# Reading antibody mutations against a ferric siderophore reductase

The target was the FAD-binding FR-type domain of ferric siderophore reductase from Shewanella frigidimarina, and the binder was an antibody Fv.

Target sequence: SPTRLTYISDIIEISPYLRRLVLSGEQLANFPADQQGAYVKVLIPQPGETTVNMTLTGPNAAIKRSYTIREFDPVRGQLSLDFVINKHTGPATDWAKLANVGDTVAIAGPGPLKMNRFD

Starting antibody: VH: QVQLVQSGAEVKKPGASVKVSCKASGYTFTNYFINWVRQAPGQGLEWMGWILPKSGHTNYAQKVQGRVTMTADTSTSTAYMDLRSLRSDDTAVYYCARQGLRESERGEIVWGQGTTVTVSS VL: DIVMTQTPLSLSVTPGQPASISCKSSQSLVYKNGDAVLYWYLQKPGQPPQLLIYEVSNRASGVPDRFSGSGSGTDFTLKISRVEAEDVGIYYCMQMPFYKQTFGQGTKVEIK

A model of the two together, with the target as the first chain:
Amino acid sequence: SPTRLTYISDIIEISPYLRRLVLSGEQLANFPADQQGAYVKVLIPQPGETTVNMTLTGPNAAIKRSYTIREFDPVRGQLSLDFVINKHTGPATDWAKLANVGDTVAIAGPGPLKMNRFD
Amino acid sequence: QVQLVQSGAEVKKPGASVKVSCKASGYTFTNYFINWVRQAPGQGLEWMGWILPKSGHTNYAQKVQGRVTMTADTSTSTAYMDLRSLRSDDTAVYYCARQGLRESERGEIVWGQGTTVTVSS
Amino acid sequence: DIVMTQTPLSLSVTPGQPASISCKSSQSLVYKNGDAVLYWYLQKPGQPPQLLIYEVSNRASGVPDRFSGSGSGTDFTLKISRVEAEDVGIYYCMQMPFYKQTFGQGTKVEIK
């Protein structure tokens, strides 16, 4: 799947447990429509790092974590992802708690629509 | 009291470069796009690109891709637009404009006063 | 490439009369619930552009209520209910999907 560089254009506090990050950018121009319920991999900096090495694969590649696509607005080029933020500690949770508007975020995907997702 | 103050007018010969500055005040510089838009004499507005000062990420209009570099100095809250290999049809007023990223900020656009760049032999 | 077409290109209006400017996009600017990325600017003589309307119908701060925007899909309209002398200038529509801006060619509004 292609890797896309995006930036956070909005952060919405849905509840004390849930933070919505809105990702924007020109690399979303070919992001497929109608992917509600599919997911992307968010590339998380290694602990102690502020940037993600997008050009490397293998043992030093970025930490990748799956997030369900809440919505994609193809006119604005905006992809919304919801992060659960108060249940446990980990690289993705810690990153999401500290994320700010204007930060860059790398994503991969979307993955195929989940056939094993039980609705 | 948001302000964008641009550098003064420039006269250049074809083949030269120009670097226009845009100093921001009255807001958190790193949280907003800086767009650059130019207007040739008697013509309409033409978008050149933007920079996101926090990351340095840029997006350039196709017409100027390869000739323009947009930068930002967060320590001085100043954005720059460097246009190289100038031609007479680059003669224009160059504007910077602050654009909010968030939904609540979409109506909050502020323009600089403009910088006249004249390219003539 | 998206093209924005304004009509008319020039408009001469008697003071106190209404004016209407059309802006057509070569591609739809609407995503569900009528959301669209269509903006209107006024550039008065000798001044930088100033925002009038954002996202089709929302007036920017300080813009008088005689200015209104409407439209959907590919067709958008700016209306001035009563044109005043200070409304003279060039009006531009602009769209910016993915924050990439495309302007219409402009409509010059003059007072008769």
């Amino acid at each position: 799947s292609p890797t896309r560089l995006t930036y956070i254009s909005d952060i919405i506090e849905i509840s004390p447990y849930l933070r919505r990050l809105v990702l924007s950018g020109e690399q979303l121009a070919n992001f497929p429509a109608d992917q509600q319920g599919a997911y992307v991999k968010v590339l998380i900096p290694q602990p102690g790092e502020t940037t993600v090495n997008m050009t490397l694969t293998g043992p030093n590649a970025a930490i990748k974590r799956s997030y369900t696509i809440r919505e994609f607005d193809p006119v604005r080029g905006q992809l919304s992802l919801d992060f659960v933020i108060n249940k446990h500690t980990g690289p993705a949770t810690d990153w999401a708690k500290l994320a700010n508007v204007g930060d860059t975020v790398a994503i991969a995907g979307p993955g195929p629509l989940k056939m094993n997702r039980f609705d | 009291q948001v302000q964008l103050v641009q550098s003064g007018a420039e006269v250049k010969k074809p083949g030269a470069s120009v670097k226009v500055s845009c100093k921001a005040s009255g807001y958190t510089f790193t949280n907003y796009f800086i767009n650059w838009v130019r207007q040739a004499p008697g013509q309409g507005l033409e978008w050149m690109g933007w920079i996101l000062p926090k990351s340095g990420h840029t997006n350039y209009a196709q017409k100027v891709q390869g000739r323009v570099t947009m930068t930002a100095d967060t320590s001085t809250s100043t954005a720059y637009m460097d246009l190289r290999s100038l031609r007479s049809d680059d003669t224009a007023v160059y504007y910077c404009a602050r654009q909010g990223l968030r939904e609540s900020e979409r109506g909050e656009i502020v323009w600089g006063q403009g910088t006249t760049v004249t390219v003539s032999s | 490439d998206i093209v924005m077409t304004q009509t008319p290109l020039s408009l001469s209006v008697t003071p106190g009369q209404p004016a209407s400017i059309s802006c057509k996009s070569s591609q739809s600017l609407v995503y569900k619930n009528g959301d669209a990325v269509l903006y209107w600017y006024l550039q008065k003589p000798g001044q930088p552009p100033q925002l009038l309307i954002y996202e089709v119908s929302n007036r920017a701060s300080g813009v008088p209520d005689r200015f209104s925007g409407s439209g959907s899909g590919t067709d958008f309209t700016l209306k001035i209910s009563r044109v005043e002398a200070e409304d003279v200038g060039i009006y531009y529509c602009m769209q910016m999907p993915f924050y990439k801006q495309t302007f219409g060619q402009g409509t010059k509004v003059e007072i008769k």

The site had two main parts. The heavy chain covered the target strand carrying Tyr7, Ser9 and Asp10, along with nearby Val101 to Asp103. The light chain met the target stretch from Glu71 to Gln78, where nonpolar Pro74 and Val75 sit among charged side chains.

Numbering is sequential along each chain, and residues without a heavy-chain or light-chain label belong to the target. All structures and outcomes here were computed from a model, so they are plausible but untested by experiment. The starting antibody served as the first lead.

## Candidate 1

Heavy-chain His57Val and Arg106Tyr were together predicted to destabilize the complex greatly. The CDR-H2 histidine had rested against Tyr7 and hydrogen-bonded to Glu26, whereas valine only grazed Thr104. In CDR-H3, tyrosine replaced a like-charge encounter with Arg76 by a hydrogen bond, but gave up the bond to Gln78.

Neighboring heavy-chain Arg102 and Glu103 also lost hydrogen bonds to Ile11 and Asp10. These losses probably outweighed the gains, although neither mutation could be blamed alone.

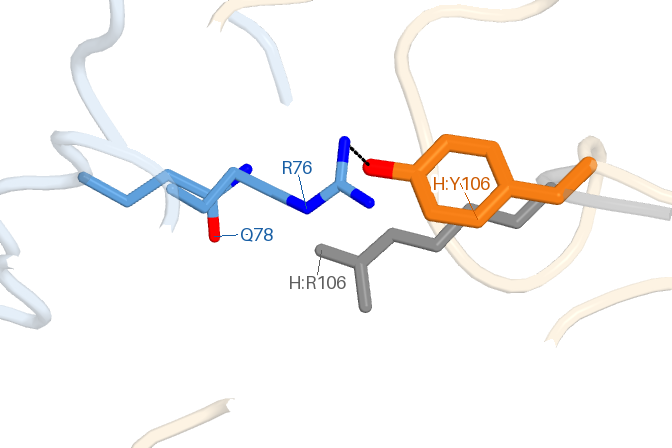
Heavy-chain Arg106Tyr near Arg76 and Gln78, with the old side chain gray, the new one orange and target residues blue. Only one of the repeated predictions is pictured each time, with dashes for its possible hydrogen bonds; only those that persist from model to model count as bonds in the text.

## Candidate 2

Light-chain Tyr31Lys was predicted to destabilize the complex severely. This CDR-L1 tyrosine had lain across Asp73, Pro74 and Val75 while hydrogen-bonding to Glu71 and the Phe72 backbone. The lysine variant could not be placed reliably. A positive charge might look attractive beside acidic residues, but a flexible lysine probably could not replace the broad face of the ring.

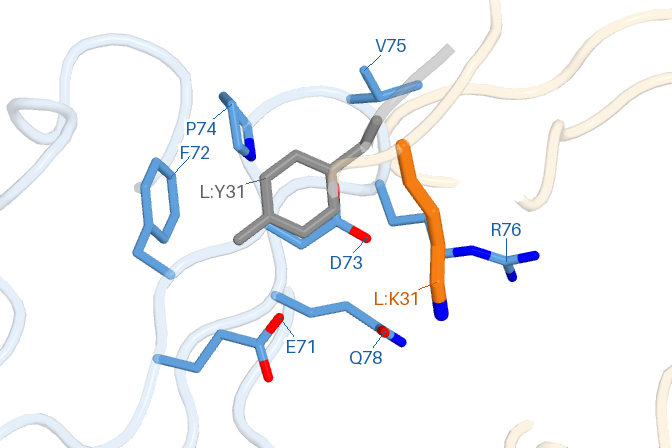
Light-chain Tyr31Lys beside the target stretch from Glu71 to Arg76.

## Candidate 3

Combining heavy-chain Lys54Arg and Arg106Tyr with light-chain Phe98Gly brought a large predicted destabilization. In the current lead, the lysine paired with Asp103, the arginine bonded to Gln78, and the phenylalanine nestled among Leu28, Ala29, Pro74 and Gly77.

The model gave no dependable arrangement for the new residues. Glycine removes a side chain and loosens the backbone, a plausible cost, but its effect could not be separated from the others.

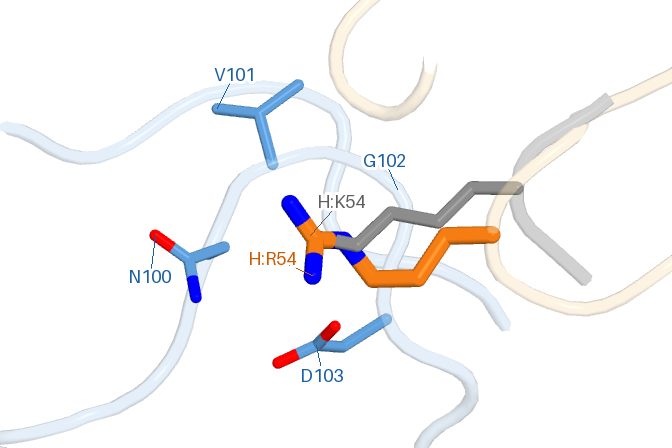
Heavy-chain Lys54Arg with target Asn100, Val101, Gly102 and Asp103.

## Candidate 4

Heavy-chain Leu52Val with light-chain Gly34Arg was predicted to stabilize the complex slightly, and this candidate became the current lead. The shorter valine stayed against Tyr7 but no longer reached Gly102. Where glycine had made no lasting contact, arginine formed a salt bridge with Asp73, hydrogen-bonded to Gln78 and leaned against Arg76 despite their shared charge.

Elsewhere, heavy-chain Glu103 gained a salt bridge to Arg76, while heavy-chain Phe33 left Tyr7 and heavy-chain His57 lost its bond to Glu26. The small benefit may reflect this trade, and it belonged to the pair of mutations.

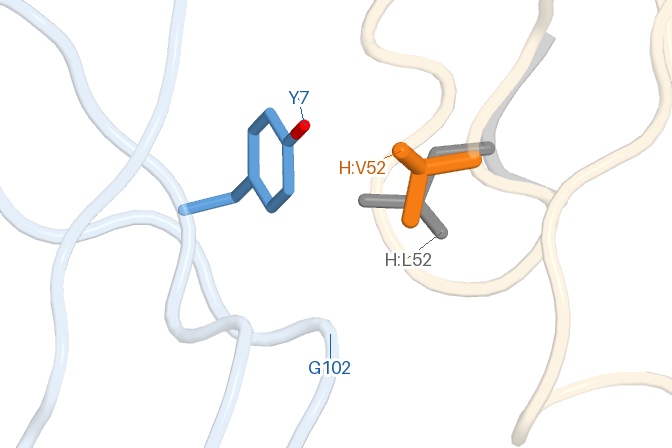
Heavy-chain Leu52Val next to target Tyr7 and Gly102.

## Candidate 5

With heavy-chain Ser55Ile, the model predicted a sharply destabilized complex. The small CDR-H2 serine had hydrogen-bonded to the Gly102 backbone. Isoleucine, which has no hydroxyl, merely brushed Tyr7, Gly102 and Thr104, and heavy-chain Trp50 and His57 both lost their packing with Tyr7. A branched, nonpolar side chain here probably disturbed the seating of the whole loop.

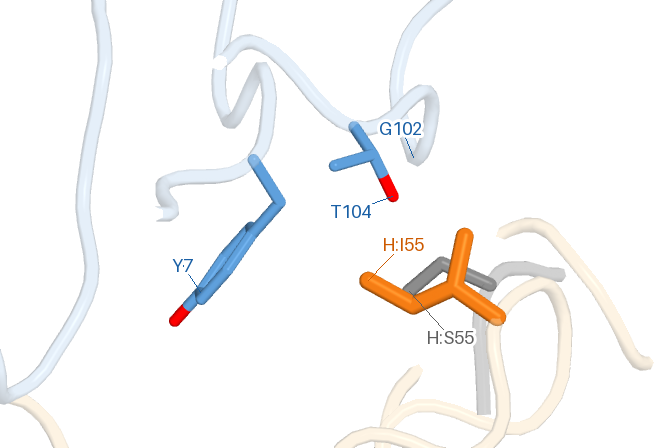
Heavy-chain Ser55Ile among target Tyr7, Gly102 and Thr104.

## Candidate 6

Light-chain Leu29Tyr and Phe98Arg left predicted stability essentially unchanged, so the current lead was kept. Tyrosine made fuller contact with Val75 than leucine had. In CDR-L3, arginine exchanged the phenylalanine's nonpolar contacts for a hydrogen bond to the Pro74 backbone and a main-chain bond with Val75. Heavy-chain Glu103 also lost its pairing with Arg76, and the gains and losses apparently cancelled.

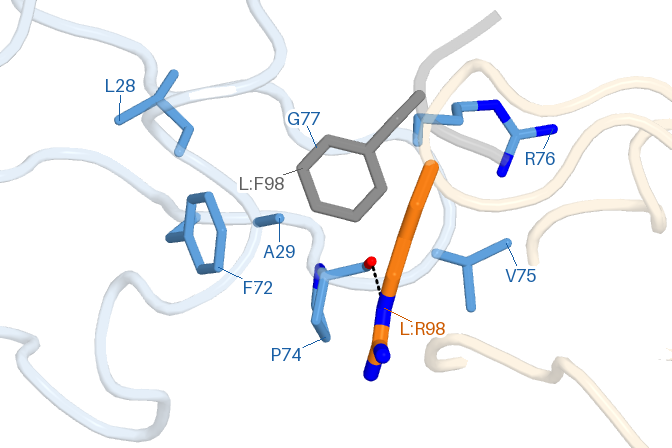
Light-chain Phe98Arg with target Leu28, Ala29 and Pro74 to Gly77.

## Candidate 7

Heavy-chain Phe33Tyr, joined by light-chain Pro97Ile and Phe98Arg, was predicted to stabilize the complex, and all three were carried forward. The CDR-H1 tyrosine packed against Tyr7 and hydrogen-bonded to it, where phenylalanine had held no steady contact in the current lead. Isoleucine settled onto Val75, which proline had only skimmed. Arginine again bonded to the backbone of Pro74 and Val75, and it also touched Ala29.

Since that arginine had appeared in the neutral candidate 6, the other two mutations were plausible sources of the gain, though neither was tried alone.

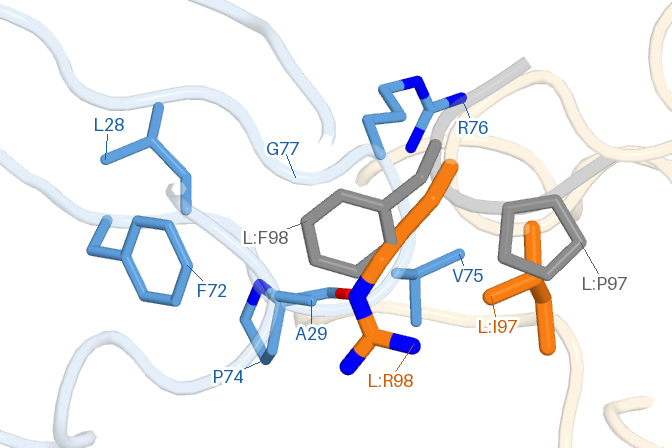
Light-chain Phe98Arg and Pro97Ile near target Ala29, Pro74 and Val75.

## Candidate 8

For light-chain Arg98Met, a slight stabilization was predicted, making it the current lead. Methionine kept the Ala29 contact and the main-chain bond with Val75, dropped the bond to Pro74 and added packing against Gly77. An uncharged, flexible side chain probably suited this largely nonpolar patch a little better. Bonds between backbones need no particular side-chain group, so they can survive such a swap.

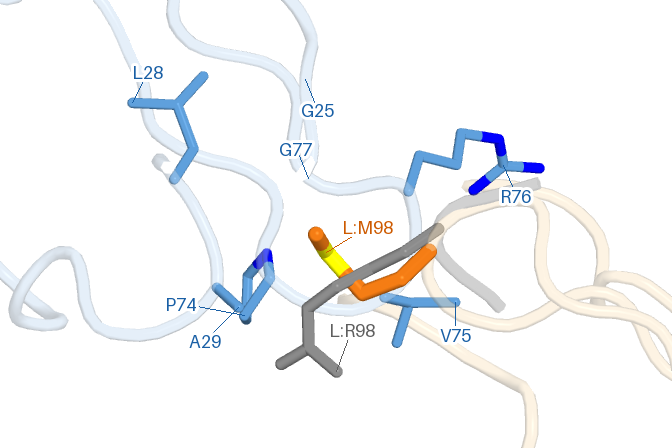
Light-chain Arg98Met alongside target Ala29, Pro74, Val75 and Gly77.

## Candidate 9

Heavy-chain Arg102Lys made no appreciable difference to predicted stability and was not adopted. The CDR-H3 arginine had formed a salt bridge with Asp10 and hydrogen bonds with the backbone of Ser9 and Ile11. Lysine retained only the packing against Asp10 and Val101. This suggested that a long, positive side chain mattered more here than those particular bonds.

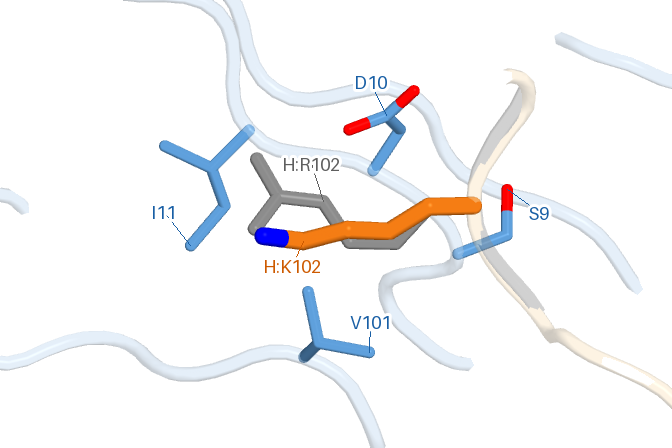
Heavy-chain Arg102Lys with target Ser9, Asp10, Ile11 and Val101.

## Candidate 10

Heavy-chain Arg102Tyr plus light-chain Val37Glu and Met98Thr was predicted to destabilize the complex heavily. The arginine had engaged Ser9 to Ile11, the valine had touched Val75 and Arg76, and the methionine had covered Ala29 and Gly77. No trustworthy binding geometry emerged, so the new contacts were unknown. Altering contacts with both parts of the site at once may have left too little to anchor the antibody.

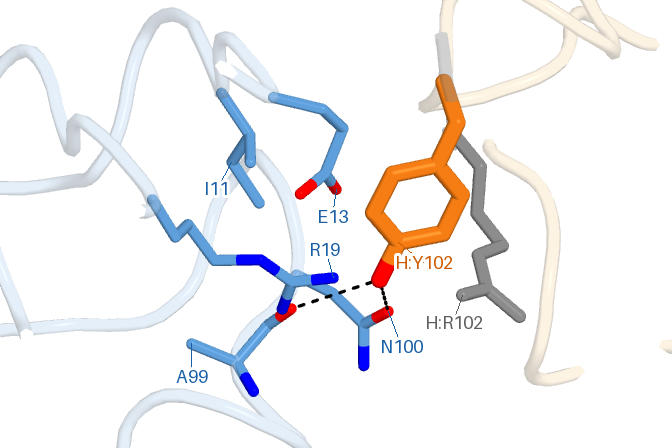
Heavy-chain Arg102Tyr, with the old binder laid onto the new pose, near target Ile11, Glu13, Arg19, Ala99 and Asn100.

## Candidate 11

Heavy-chain Ser55Asn and Leu101Phe were combined with light-chain Val30Tyr, and the predicted result was a major destabilization. The mutated residues' own contacts did not explain it: asparagine still bonded to the Gly102 backbone, phenylalanine still met Tyr7, Ser9 and Val101, and tyrosine remained at the fringe of Val75.

Nearby, however, heavy-chain Trp50 left Tyr7, and heavy-chain His57 lost hydrogen bonds to Thr6 and Thr104. The larger side chains may have displaced CDR-H2.

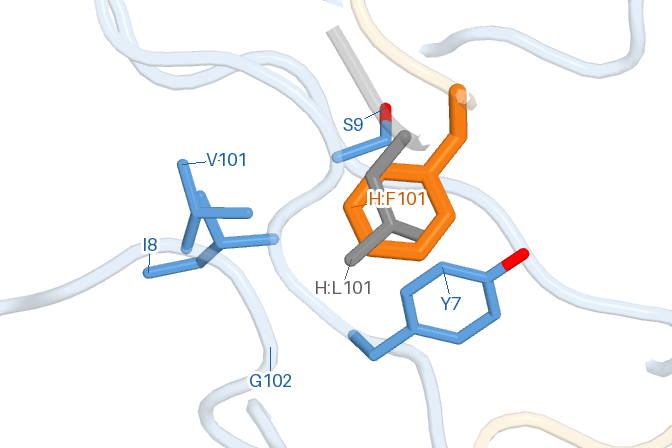
Heavy-chain Leu101Phe beside target Tyr7, Ser9 and Val101.

## Candidate 12

On its own, heavy-chain Arg102Tyr was predicted to destabilize the complex strongly. Tyrosine kept the Val101 contact but lost all of the arginine's interactions with Ser9, Asp10 and Ile11. Heavy-chain Glu103 now sat close to the similarly charged Asp10, and CDR-H2 lost bonds to Gly102 and Thr104.

Because lysine had been tolerated, the likely problem was the loss of a flexible, positive side chain beside Asp10.

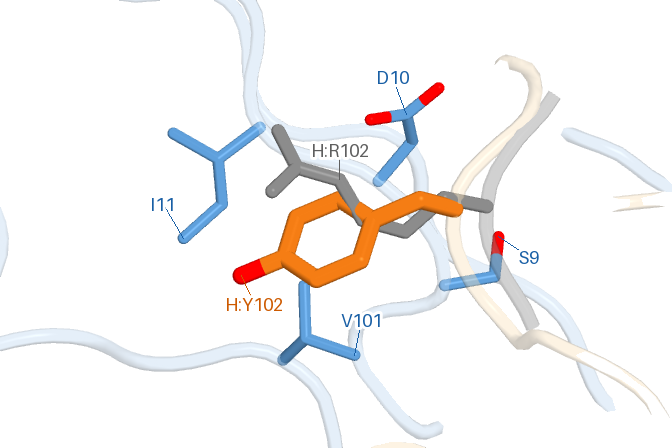
Heavy-chain Arg102Tyr with target Ser9, Asp10, Ile11 and Val101.

## Candidate 13

Light-chain Tyr99Asn was predicted to stabilize the complex and entered the current lead. The CDR-L3 tyrosine had pressed against Arg76, while asparagine made only glancing contact with Arg76 and Tyr7. The contacts did not account for the improvement. A smaller residue might have eased crowding between the two parts of the site, but that remained conjecture.

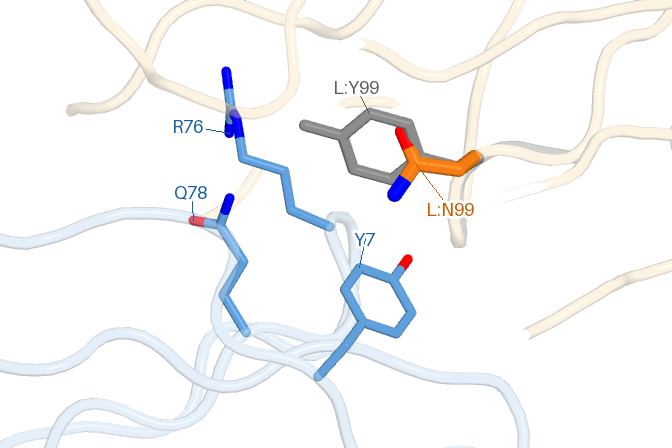
Light-chain Tyr99Asn near target Tyr7, Arg76 and Gln78.

## Candidate 14

After light-chain Arg34Gln, predicted stability was about the same, and the current lead kept its arginine. Glutamine surrendered the Asp73 salt bridge and the Gln78 bond, but it hydrogen-bonded to Arg76 without placing a positive charge beside it. On a patch of mixed charge, giving up both an attraction and a repulsion may have come out even.

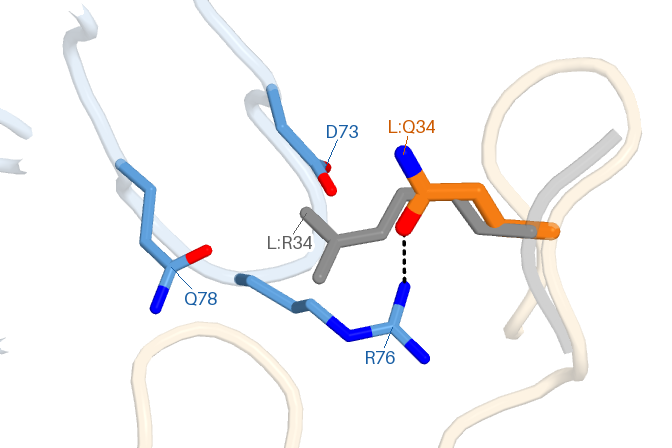
Light-chain Arg34Gln among target Asp73, Arg76 and Gln78.

## Candidate 15

Heavy-chain His57Tyr and light-chain Asp35Trp were predicted to be roughly neutral together and were not retained. Tyrosine preserved the histidine's packing along Leu5 to Tyr7 and reached Gly25, trading bonds to Thr6 and Thr104 for bonds to the backbone of Leu5 and Glu26. Tryptophan kept the aspartate's main-chain bond to Arg76.

Meanwhile, light-chain Tyr31 and Lys32 lost their polar links to Glu71, which perhaps offset the added heavy-chain packing.

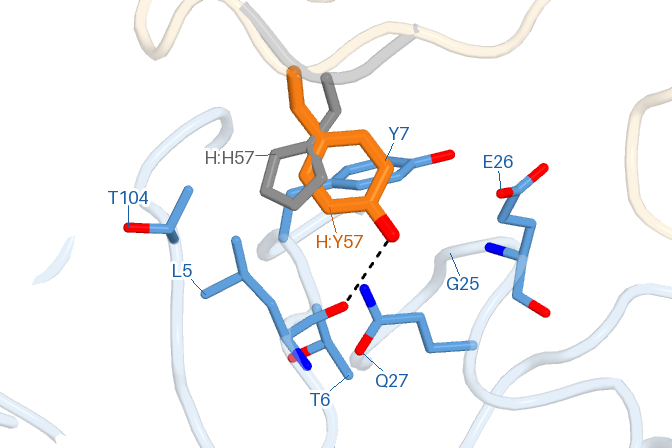
Heavy-chain His57Tyr with target Leu5 to Tyr7, Gly25, Glu26 and Thr104.

## Candidate 16

Light-chain Val30Met, Lys32Tyr and Met98Tyr were predicted to destabilize the complex by a wide margin. The valine had scarcely reached Val75, but the lysine had paired with Glu71 and the methionine had fitted against Ala29 and Gly77. The variant's placement was too uncertain to read new contacts. Lost charge or added bulk could have contributed, and no single mutation could be held responsible.

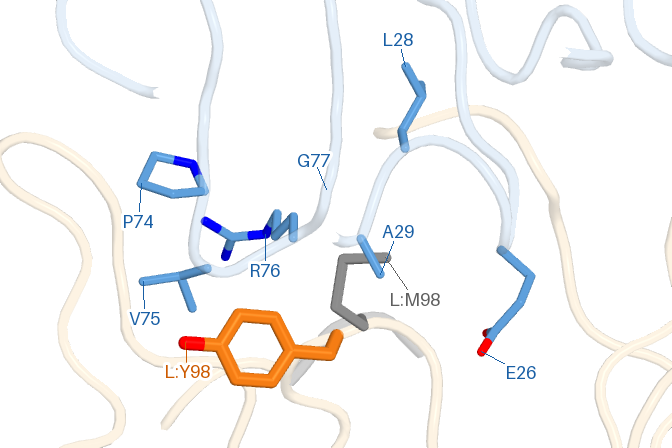
Light-chain Met98Tyr near target Glu26, Leu28, Ala29 and Pro74 to Gly77.

## The resulting antibody

Candidate 13 ranked best overall, with a complex predicted to be far more stable than the starting one and a confidently modelled interface. Relative to the start, it carried heavy-chain Phe33Tyr and Leu52Val, and light-chain Gly34Arg, Pro97Ile, Phe98Met and Tyr99Asn.

Final antibody: VH: QVQLVQSGAEVKKPGASVKVSCKASGYTFTNYYINWVRQAPGQGLEWMGWIVPKSGHTNYAQKVQGRVTMTADTSTSTAYMDLRSLRSDDTAVYYCARQGLRESERGEIVWGQGTTVTVSS VL: DIVMTQTPLSLSVTPGQPASISCKSSQSLVYKNRDAVLYWYLQKPGQPPQLLIYEVSNRASGVPDRFSGSGSGTDFTLKISRVEAEDVGIYYCMQMIMNKQTFGQGTKVEIK

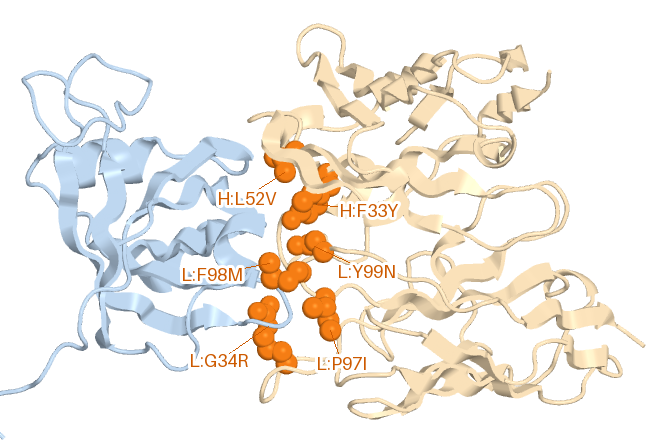
The whole final complex, with the target pale blue, the antibody pale orange and side chains that differ from the start as orange spheres.

## What this target wants from a binder

Around target Tyr7, the predictions favored a snug cluster of heavy-chain Tyr33, Trp50, Val52, His57 and Leu101, with a small, polar serine at heavy-chain position 55 bonding to the Gly102 backbone. Beside target Asp10, they favored a long, positive residue at heavy-chain position 102, either arginine or lysine.

Across target Glu71 to Gln78, the preferred arrangement had the aromatic light-chain Tyr31 over Pro74 and Val75, nonpolar light-chain Val37 and Ile97 against Val75, and light-chain Met98 against Ala29 and Gly77. Light-chain Lys32 and Glu55 supplied opposite charges to Glu71 and Arg76. Light-chain position 34 accepted arginine or glutamine, and light-chain position 99 did better with asparagine than with tyrosine.

The clearest changes to avoid were lysine at light-chain position 31, isoleucine at heavy-chain position 55 and tyrosine at heavy-chain position 102, each predicted to be strongly destabilizing alone. More tentatively, the predictions disfavored combinations that added bulk near Tyr7 while drawing heavy-chain Trp50 away from it.